# A helical minibinder on a tRNA ligase C-terminal domain

The binder covers a surface made of the target's N-terminal helix, a second helix rich in lysine and arginine, and the strand beside it. The target is a His/Gly/Thr/Pro-type tRNA ligase C-terminal domain-containing protein from Paenibacillus, and the binder is an 83-residue miniprotein that meets it with two helices. All structures and outcomes here are computed predictions, untested by experiment.

Target sequence: MESIMEMLRERELSLPVAQAAVVPIGEEGKSGALKAAAALRRAGIRTSLETGSRRLKKTLAAASAKGIRYVVLVGSDEAASGVVRLKDMRESKESLLSMQEAAAMIQDQPY

Starting binder: HRRRRIKRMLMRMSDRIFNREYQALLSAISEGYKTFLKMAGKSKKLRKEGKKEFKGDKKDLRKRMKKERKQFKKEVLAKFRKA

Here is the predicted structure of the unmutated complex.
Amino acid sequence: MESIMEMLRERELSLPVAQAAVVPIGEEGKSGALKAAAALRRAGIRTSLETGSRRLKKTLAAASAKGIRYVVLVGSDEAASGVVRLKDMRESKESLLSMQEAAAMIQDQPY
Amino acid sequence: HRRRRIKRMLMRMSDRIFNREYQALLSAISEGYKTFLKMAGKSKKLRKEGKKEFKGDKKDLRKRMKKERKQFKKEVLAKFRKA
Repeated sequence: MESIMEMLRERELSLPVAQAAVVPIGEEGKSGALKAAAALRRAGIRTSLETGSRRLKKTLAAASAKGIRYVVLVGSDEAASGVVRLKDMRESKESLLSMQEAAAMIQDQPY
Repeated sequence: HRRRRIKRMLMRMSDRIFNREYQALLSAISEGYKTFLKMAGKSKKLRKEGKKEFKGDKKDLRKRMKKERKQFKKEVLAKFRKA
């Protein structure tokens, strides 16, 4: 009984917090950002979609303050090449990845 | 009958947890769609894309939460039977 109650408690405390924030860069990135957010959500990754109307530094700072580990950037170059720019806010690393690669990386180290 | 009551309680607790999670995730998707509409403005192309993706996101969430809820309840029941 005690282990069952712990299992229930742990699931309840696992409240949804966004694991990734998707940020469009410029007008050309908006469609790609929408699609990237949908792809991440289909992979089971809790994902927020940002407007891209703020300066990028402020958007990154807001994501970090909310505890969001990953930021996915989509501009015209990324949309044209079928990739995204994945920024790991914990490791301070940036990678140019396909959506499949980005999803796999996030799934491997989700927090 | 005591065990049956406990079993029903555990299933109700599991359902309550998953209902809360589903509503929170659905709210997040809805907020994302509202954000996208602000970005899309009067663009017919972007609004059409957003509407399609939003519908898909809701459908996929429903399927995933149903699967996860079913699996979690199976695990709770398995532990209950061993106790």

At the start, binder Leu10, Met13, Ile17, Phe72, Val76 and Phe80 gather around the target's N-terminal helix, where Ile4, Met7 and Leu8 form a nonpolar face. Binder Phe36 rests on target Leu34 and Leu49, and salt bridges reach target Arg11, Glu12, Arg41 and Arg42. Each step mutates the current lead, meaning the best design so far, and is compared with it. Mutations always refer to the binder.

## Salt bridges and aromatic contacts

Step 1 introduces R20N+E21R+E53R, and predicted affinity is far lower. In the current lead, binder Arg20, Glu21 and Glu53 pair with target Glu12, Arg11 and Arg42, respectively. The mutant cannot be placed reliably, so its contacts are unknown. Removing these pairings and setting arginines opposite arginines plausibly replaces attraction with repulsion.

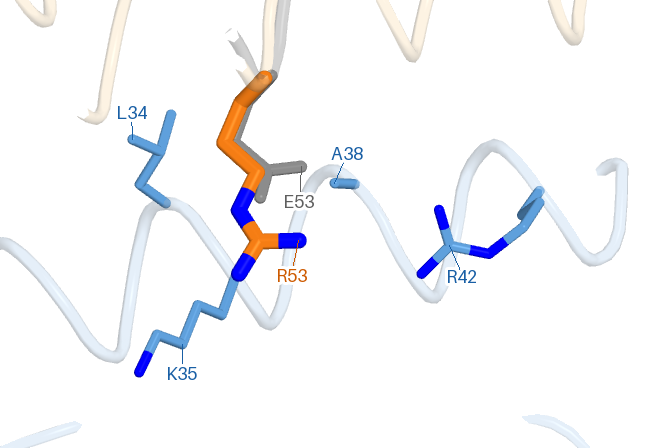
Binder mutation E53R, with the old side chain in gray and the new one in orange, beside target Leu34, Lys35, Ala38 and Arg42 in blue. Each close-up shows one of several predicted models, with close polar atoms joined by dashes; the text goes by what most predictions agree on, which may be fewer bonds.

With F18E+E49K in step 2, the modelled interaction gets weaker. Binder Phe18 originally lies against target Arg11, while binder Glu49 hydrogen-bonds to target Ser31. No trustworthy pose emerges for the variant. Lost aromatic packing could be responsible, as could a new lysine facing an already basic helix.

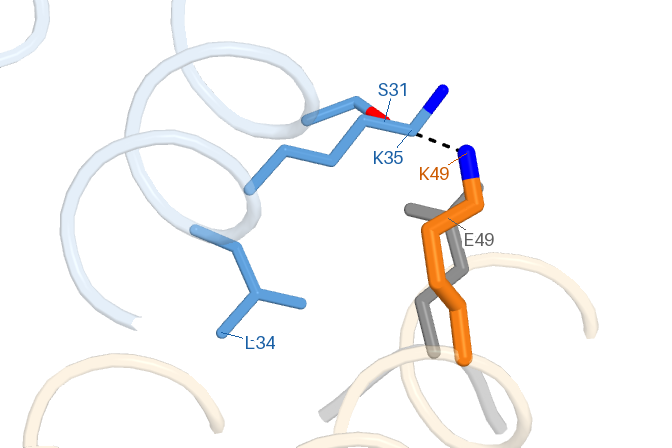
E49K on the binder, with target Ser31, Leu34 and Lys35.

Step 3, F36Y+F72I+F80D, underperforms in silico. Beforehand, binder Phe36 covers target Leu34 and Leu49, Phe72 covers target Met7, Leu8 and Arg11, and Phe80 covers target Met1 and Ile4. The new arrangement is too uncertain to read. An added hydroxyl, a smaller side chain or a charge could each spoil these largely nonpolar contacts.

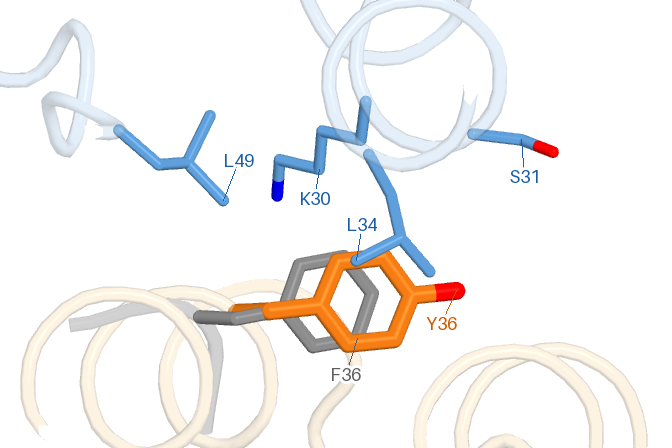
F36Y on the binder, near target Lys30, Ser31, Leu34 and Leu49.

## The strand edge and the basic helix

Step 4 combines E21Q+G32E+F36W in binder helix 1, and the modelled interaction gets stronger. Binder Gln21 trades the salt bridge with target Arg11 for hydrogen bonds to its side chain and backbone. Where glycine only grazes the strand, binder Glu32 hydrogen-bonds to the backbone of target Leu49 and pairs with target Arg41. Binder Trp36 keeps the phenylalanine's contacts and also reaches target Lys30 and Thr51.

These gains appear to outweigh packing lost elsewhere on target Ala38, Arg42 and Arg46, though no single mutation can take the credit. All three pass into the current lead.

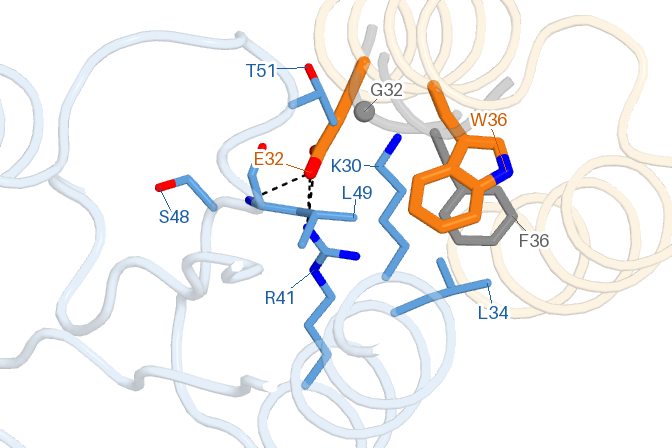
F36W and G32E on the binder, with target Lys30, Leu34, Arg41, Ser48, Leu49 and Thr51.

Step 5 makes D57M alone, and predicted affinity is higher. Binder Asp57, in helix 2, forms a salt bridge with target Arg41; methionine gives that up and lies across target Ala37, Ala38 and Arg41. A flexible nonpolar chain probably suits the alanine patch, especially with binder Glu32 already supplying a countercharge to the arginine. Binder Asp60 also gains a salt bridge to target Arg42. Met57 is carried forward.

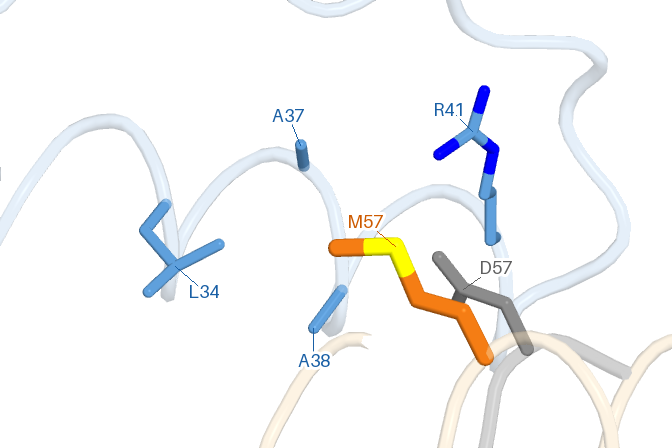
D57M on the binder, beside target Leu34, Ala37, Ala38 and Arg41.

In step 6, E32D+M39I is superior by the score. Binder Asp32, though shorter than glutamate, preserves the salt bridge to target Arg41 and the hydrogen bond to the Leu49 backbone. Binder Met39 touches only target Lys30, whereas Ile39 adds a backbone hydrogen bond there and packing against target Leu49 and Thr51. Closer coverage of the strand is a plausible reason, but neither mutation is tested alone. Both join the current lead.

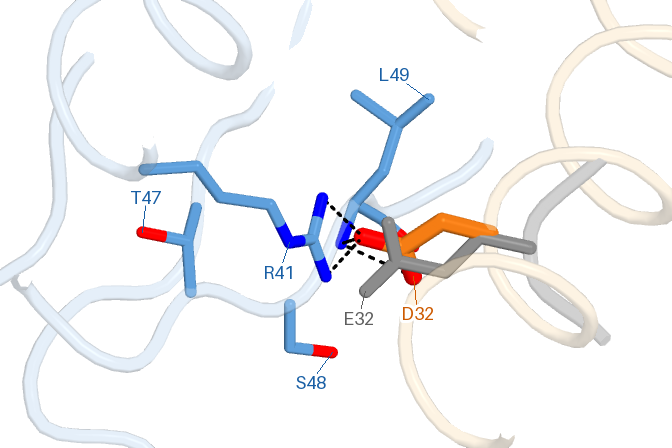
E32D on the binder, with target Arg41, Thr47, Ser48 and Leu49.

## The target's N-terminal helix

Step 7, M13R, leaves predicted affinity about the same. Like methionine, binder Arg13 leans on target Leu8, and it adds a salt bridge to target Glu12. That glutamate already pairs with binder Arg20, so another partner may offer little. The current lead keeps Met13.

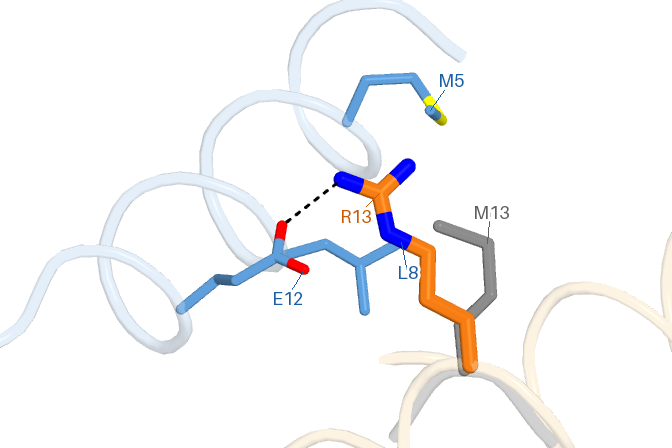
M13R on the binder, near target Met5, Leu8 and Glu12.

A83W, in step 8, makes no appreciable difference in silico. The binder's terminal alanine scarcely reaches target Met1, while tryptophan settles against it. Contact between two chain ends may be too mobile to matter, and the mutation is not retained.

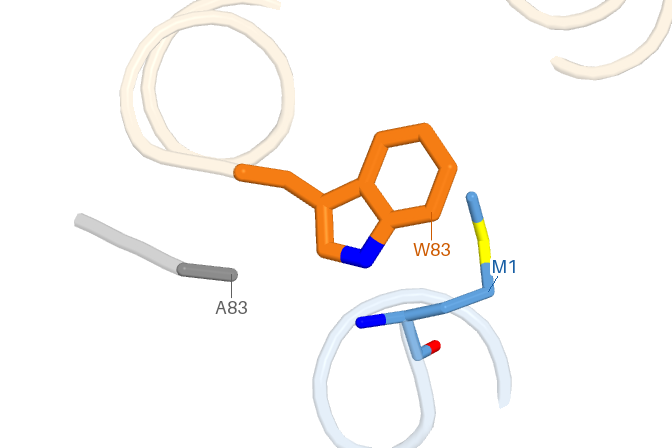
A83W on the binder, next to target Met1.

Step 9 brings L10W+A28Y, and the modelled interaction gets weaker. Binder Leu10 contacts target Ile4, and tryptophan spreads onto target Met5 and Leu8 as well. Binder Tyr28, like alanine, only brushes the target near Arg41. Meanwhile binder Glu75 loses its contact with target Met7, so the bulky indole may disturb how this helix is seated, although the tyrosine cannot be ruled out.

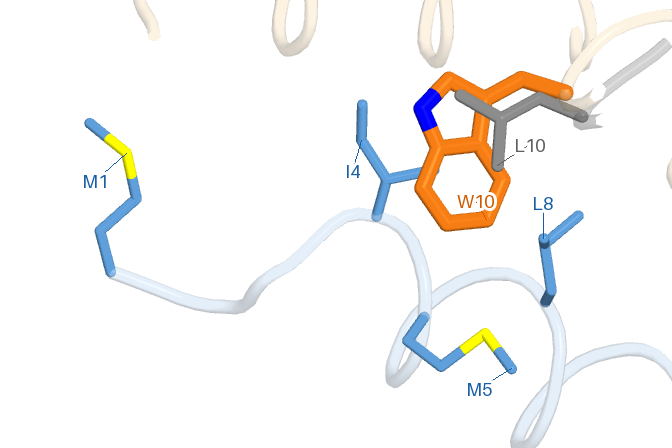
L10W on the binder, with target Met1, Ile4, Met5 and Leu8.

## The middle of the interface and its flanks

Step 10, L25E+D32E, is level with the current lead by the score and is not adopted. Binder Glu25 mostly gives up the leucine's packing against target Arg46. Binder Glu32 repeats the aspartate's contacts with target Arg41, Ser48 and Leu49, suggesting that either acid can serve at the strand edge.

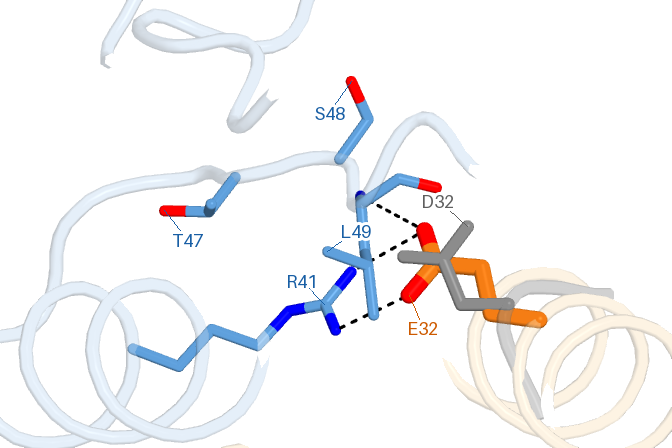
D32E on the binder, beside target Arg41, Thr47, Ser48 and Leu49.

With E49F+F54W in step 11, predicted affinity is much lower. Binder Phe49 exchanges a hydrogen bond to target Ser31 for packing against target Lys35 and Ala38. Binder Phe54 touches target Leu34, but tryptophan there finds no lasting partner. Either the lost polar contact or a poorly accommodated larger ring could explain the drop.

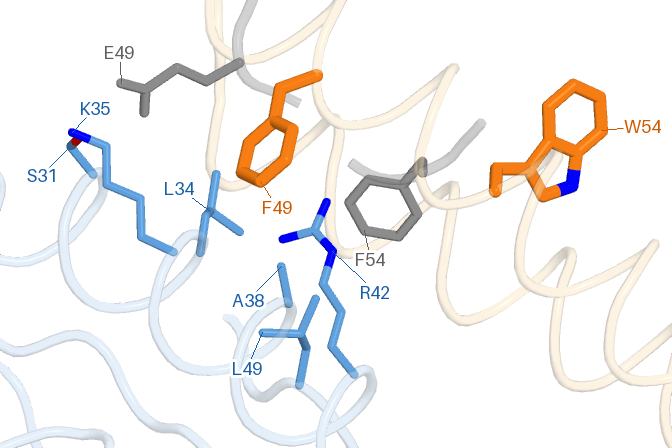
E49F and F54W on the binder, with target Ser31, Leu34, Lys35, Ala38, Arg42 and Leu49.

Step 12 joins Y22E+D32E+A83W and is far inferior by the score. Binder Glu32 keeps the aspartate's contacts, Trp83 again meets target Met1, and neither residue at binder position 22 consistently touches the target. Binder Thr35 and Lys38 lose some packing along target Leu49 to Thr51, which hardly explains so large a fall. Since the other two mutations are tolerated in earlier steps, suspicion falls on Y22E, perhaps through an effect on the binder's own fold.

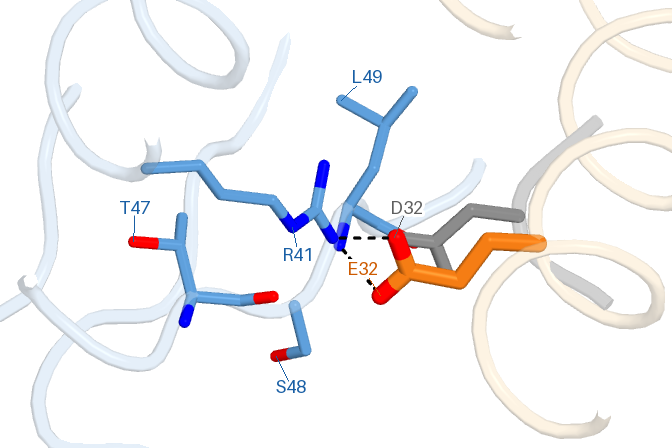
D32E on the binder, shown with target Arg41, Thr47, Ser48 and Leu49.

After A24E in step 13, the modelled interaction is essentially unchanged. Binder Ala24 just reaches target Leu15, and the longer glutamate lies against it. Its carboxylate gains no charged partner, which may be why the contact adds little. Alanine stays.

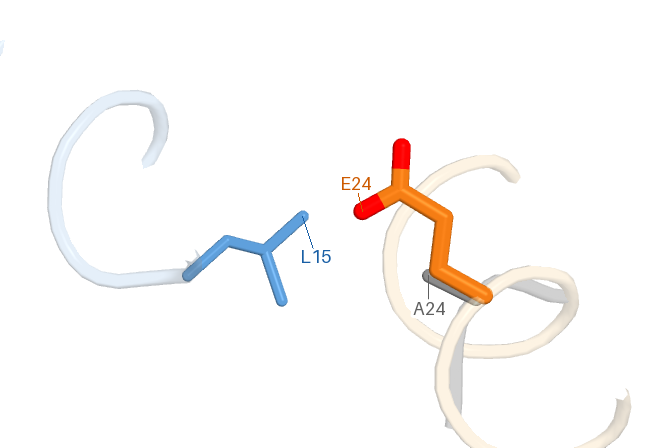
A24E on the binder, next to target Leu15.

Step 14, L10I+M57L, underperforms the current lead in silico. Binder Ile10 keeps target Ile4 and adds Met1. Binder Leu57 retains target Ala38 and Arg41 but exchanges Ala37 for Arg42, so a branched chain may fit the alanine patch less well than methionine. However, binder Glu75 loses target Met7, as it does with L10W+A28Y, so position 10 is also a candidate.

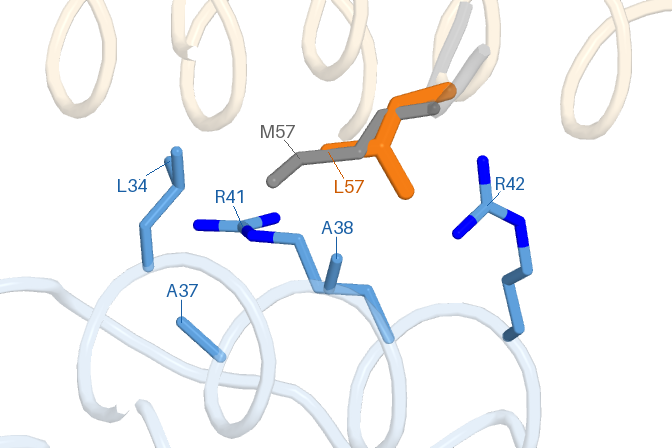
M57L on the binder, with target Leu34, Ala37, Ala38, Arg41 and Arg42.

Step 15 makes S30D, and predicted affinity holds steady. Neither serine nor aspartate at this position of binder helix 1 keeps any contact with the target. Negative charge without a partner seems to bring nothing, and the current lead is unchanged.

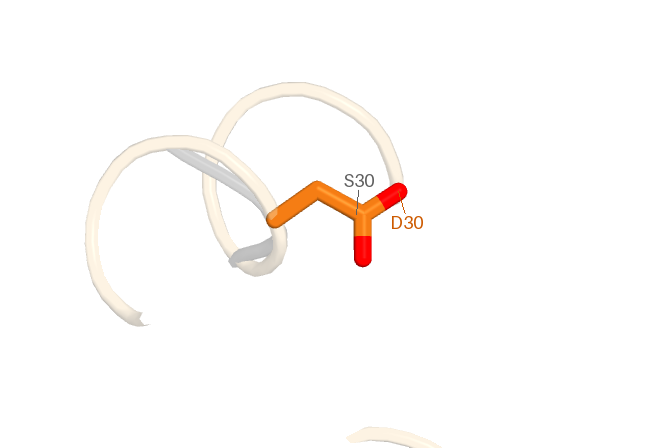
S30D on the binder, with no target residue near enough to draw.

## Contacts along both binder helices

In step 16, D60E+E75L roughly ties with the current lead by the score. Binder Glu60 touches target Arg42 without the aspartate's salt bridge, and binder Leu75 rests on target Met7 just as glutamate does. Both sites appear tolerant, unless opposing effects cancel. Neither mutation is kept.

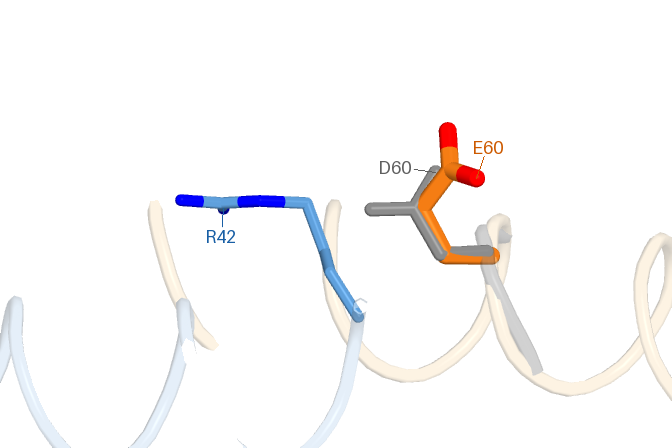
D60E on the binder, beside target Arg42.

Step 17 applies Q21K+I39V+E53L, with little effect on predicted affinity. Binder Lys21 loses the glutamine's hydrogen bonds to target Arg11 and Ser14. Binder Val39 keeps target Lys30 and Thr51 but no longer reaches Leu49, while binder Leu53 keeps target Leu34 and adds Lys35. The Gln21 hydrogen bonds may be dispensable, or the new packing may compensate. The variant is set aside.

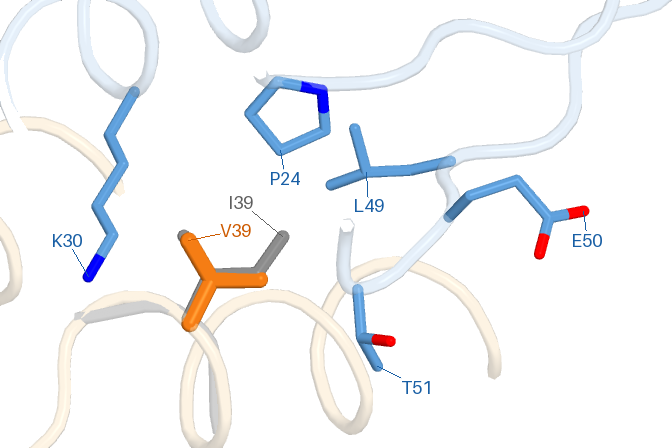
I39V on the binder, with target Pro24, Lys30, Leu49, Glu50 and Thr51.

With W36F+F80L in step 18, the modelled interaction gets weaker. Binder Phe36 still covers target Leu34 and Leu49 but loses Lys30, and binder Leu80 holds target Ile4 but loses Met1. Both replacements are nonpolar and smaller, which suggests that size matters at one or both sites.

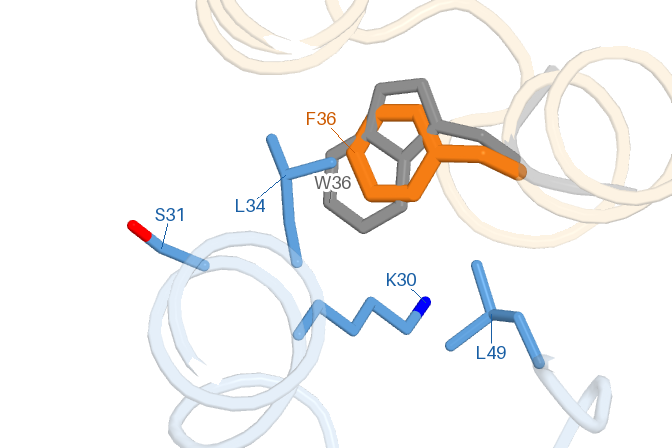
W36F on the binder, near target Lys30, Ser31, Leu34 and Leu49.

Step 19, L25E+A28E+A83W, performs on a par with the current lead in silico. Binder Glu25 lies against target Arg46 as leucine does, Glu28 turns a marginal position into a salt bridge with that arginine, and Trp83 covers target Met1. Binder Gln21 loses some hydrogen bonding. A probably exposed ion pair may gain little over contact with water, and these mutations are not carried forward.

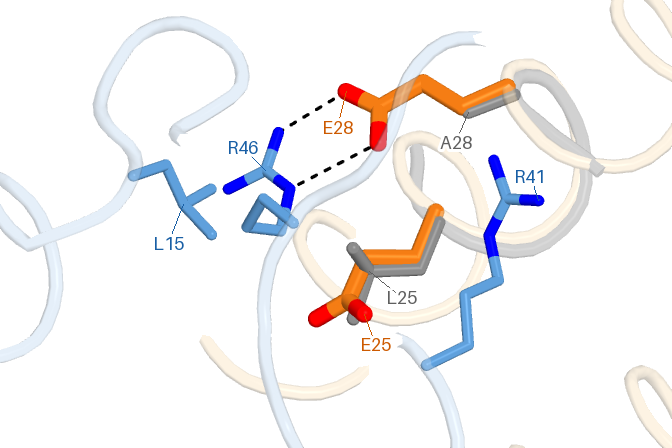
L25E and A28E on the binder, with target Leu15, Arg41 and Arg46.

## The whole interface

The best design overall is the one from step 6, which differs from the start by E21Q+G32D+F36W+M39I+D57M. Its predicted affinity is far higher than the starting binder's, and its interface is modelled with confidence.

Final binder: HRRRRIKRMLMRMSDRIFNRQYQALLSAISEDYKTWLKIAGKSKKLRKEGKKEFKGMKKDLRKRMKKERKQFKKEVLAKFRKA

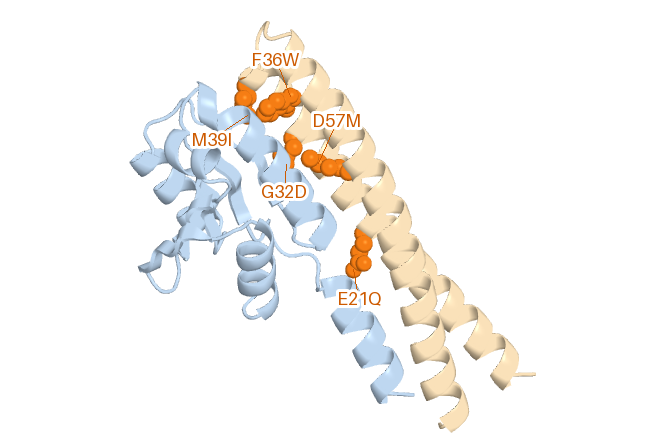
The final complex, with the target in pale blue, the binder in pale orange and side chains that differ from the start as orange spheres.

Against the target's strand and basic helix, the predictions favor an acid surrounded by fitted nonpolar side chains. Aspartate or glutamate at binder position 32 engages both target Arg41 and the Leu49 backbone. Tryptophan at binder position 36 spans target Lys30, Leu34 and Leu49, supported by isoleucine, or perhaps valine, at 39. Methionine at binder position 57 covers target Ala37 and Ala38, and is the only improvement traced to a single mutation.

Against the target's N-terminal helix, the predictions favor keeping binder Leu10 and the aromatic Phe18, Phe72 and Phe80, along with Arg20 opposite target Glu12. Elsewhere they favor retaining binder Glu49 by target Ser31, Phe54 by target Leu34, and Tyr22 despite its lack of steady target contact. These preferences all rest on combined mutations.

The models argue against placing binder arginines opposite the target's own, shrinking the aromatic residues that cover its nonpolar patches, or assuming that a larger ring fits better. Extra contacts at binder positions 13, 24, 28 and 83 bring no evident predicted gain.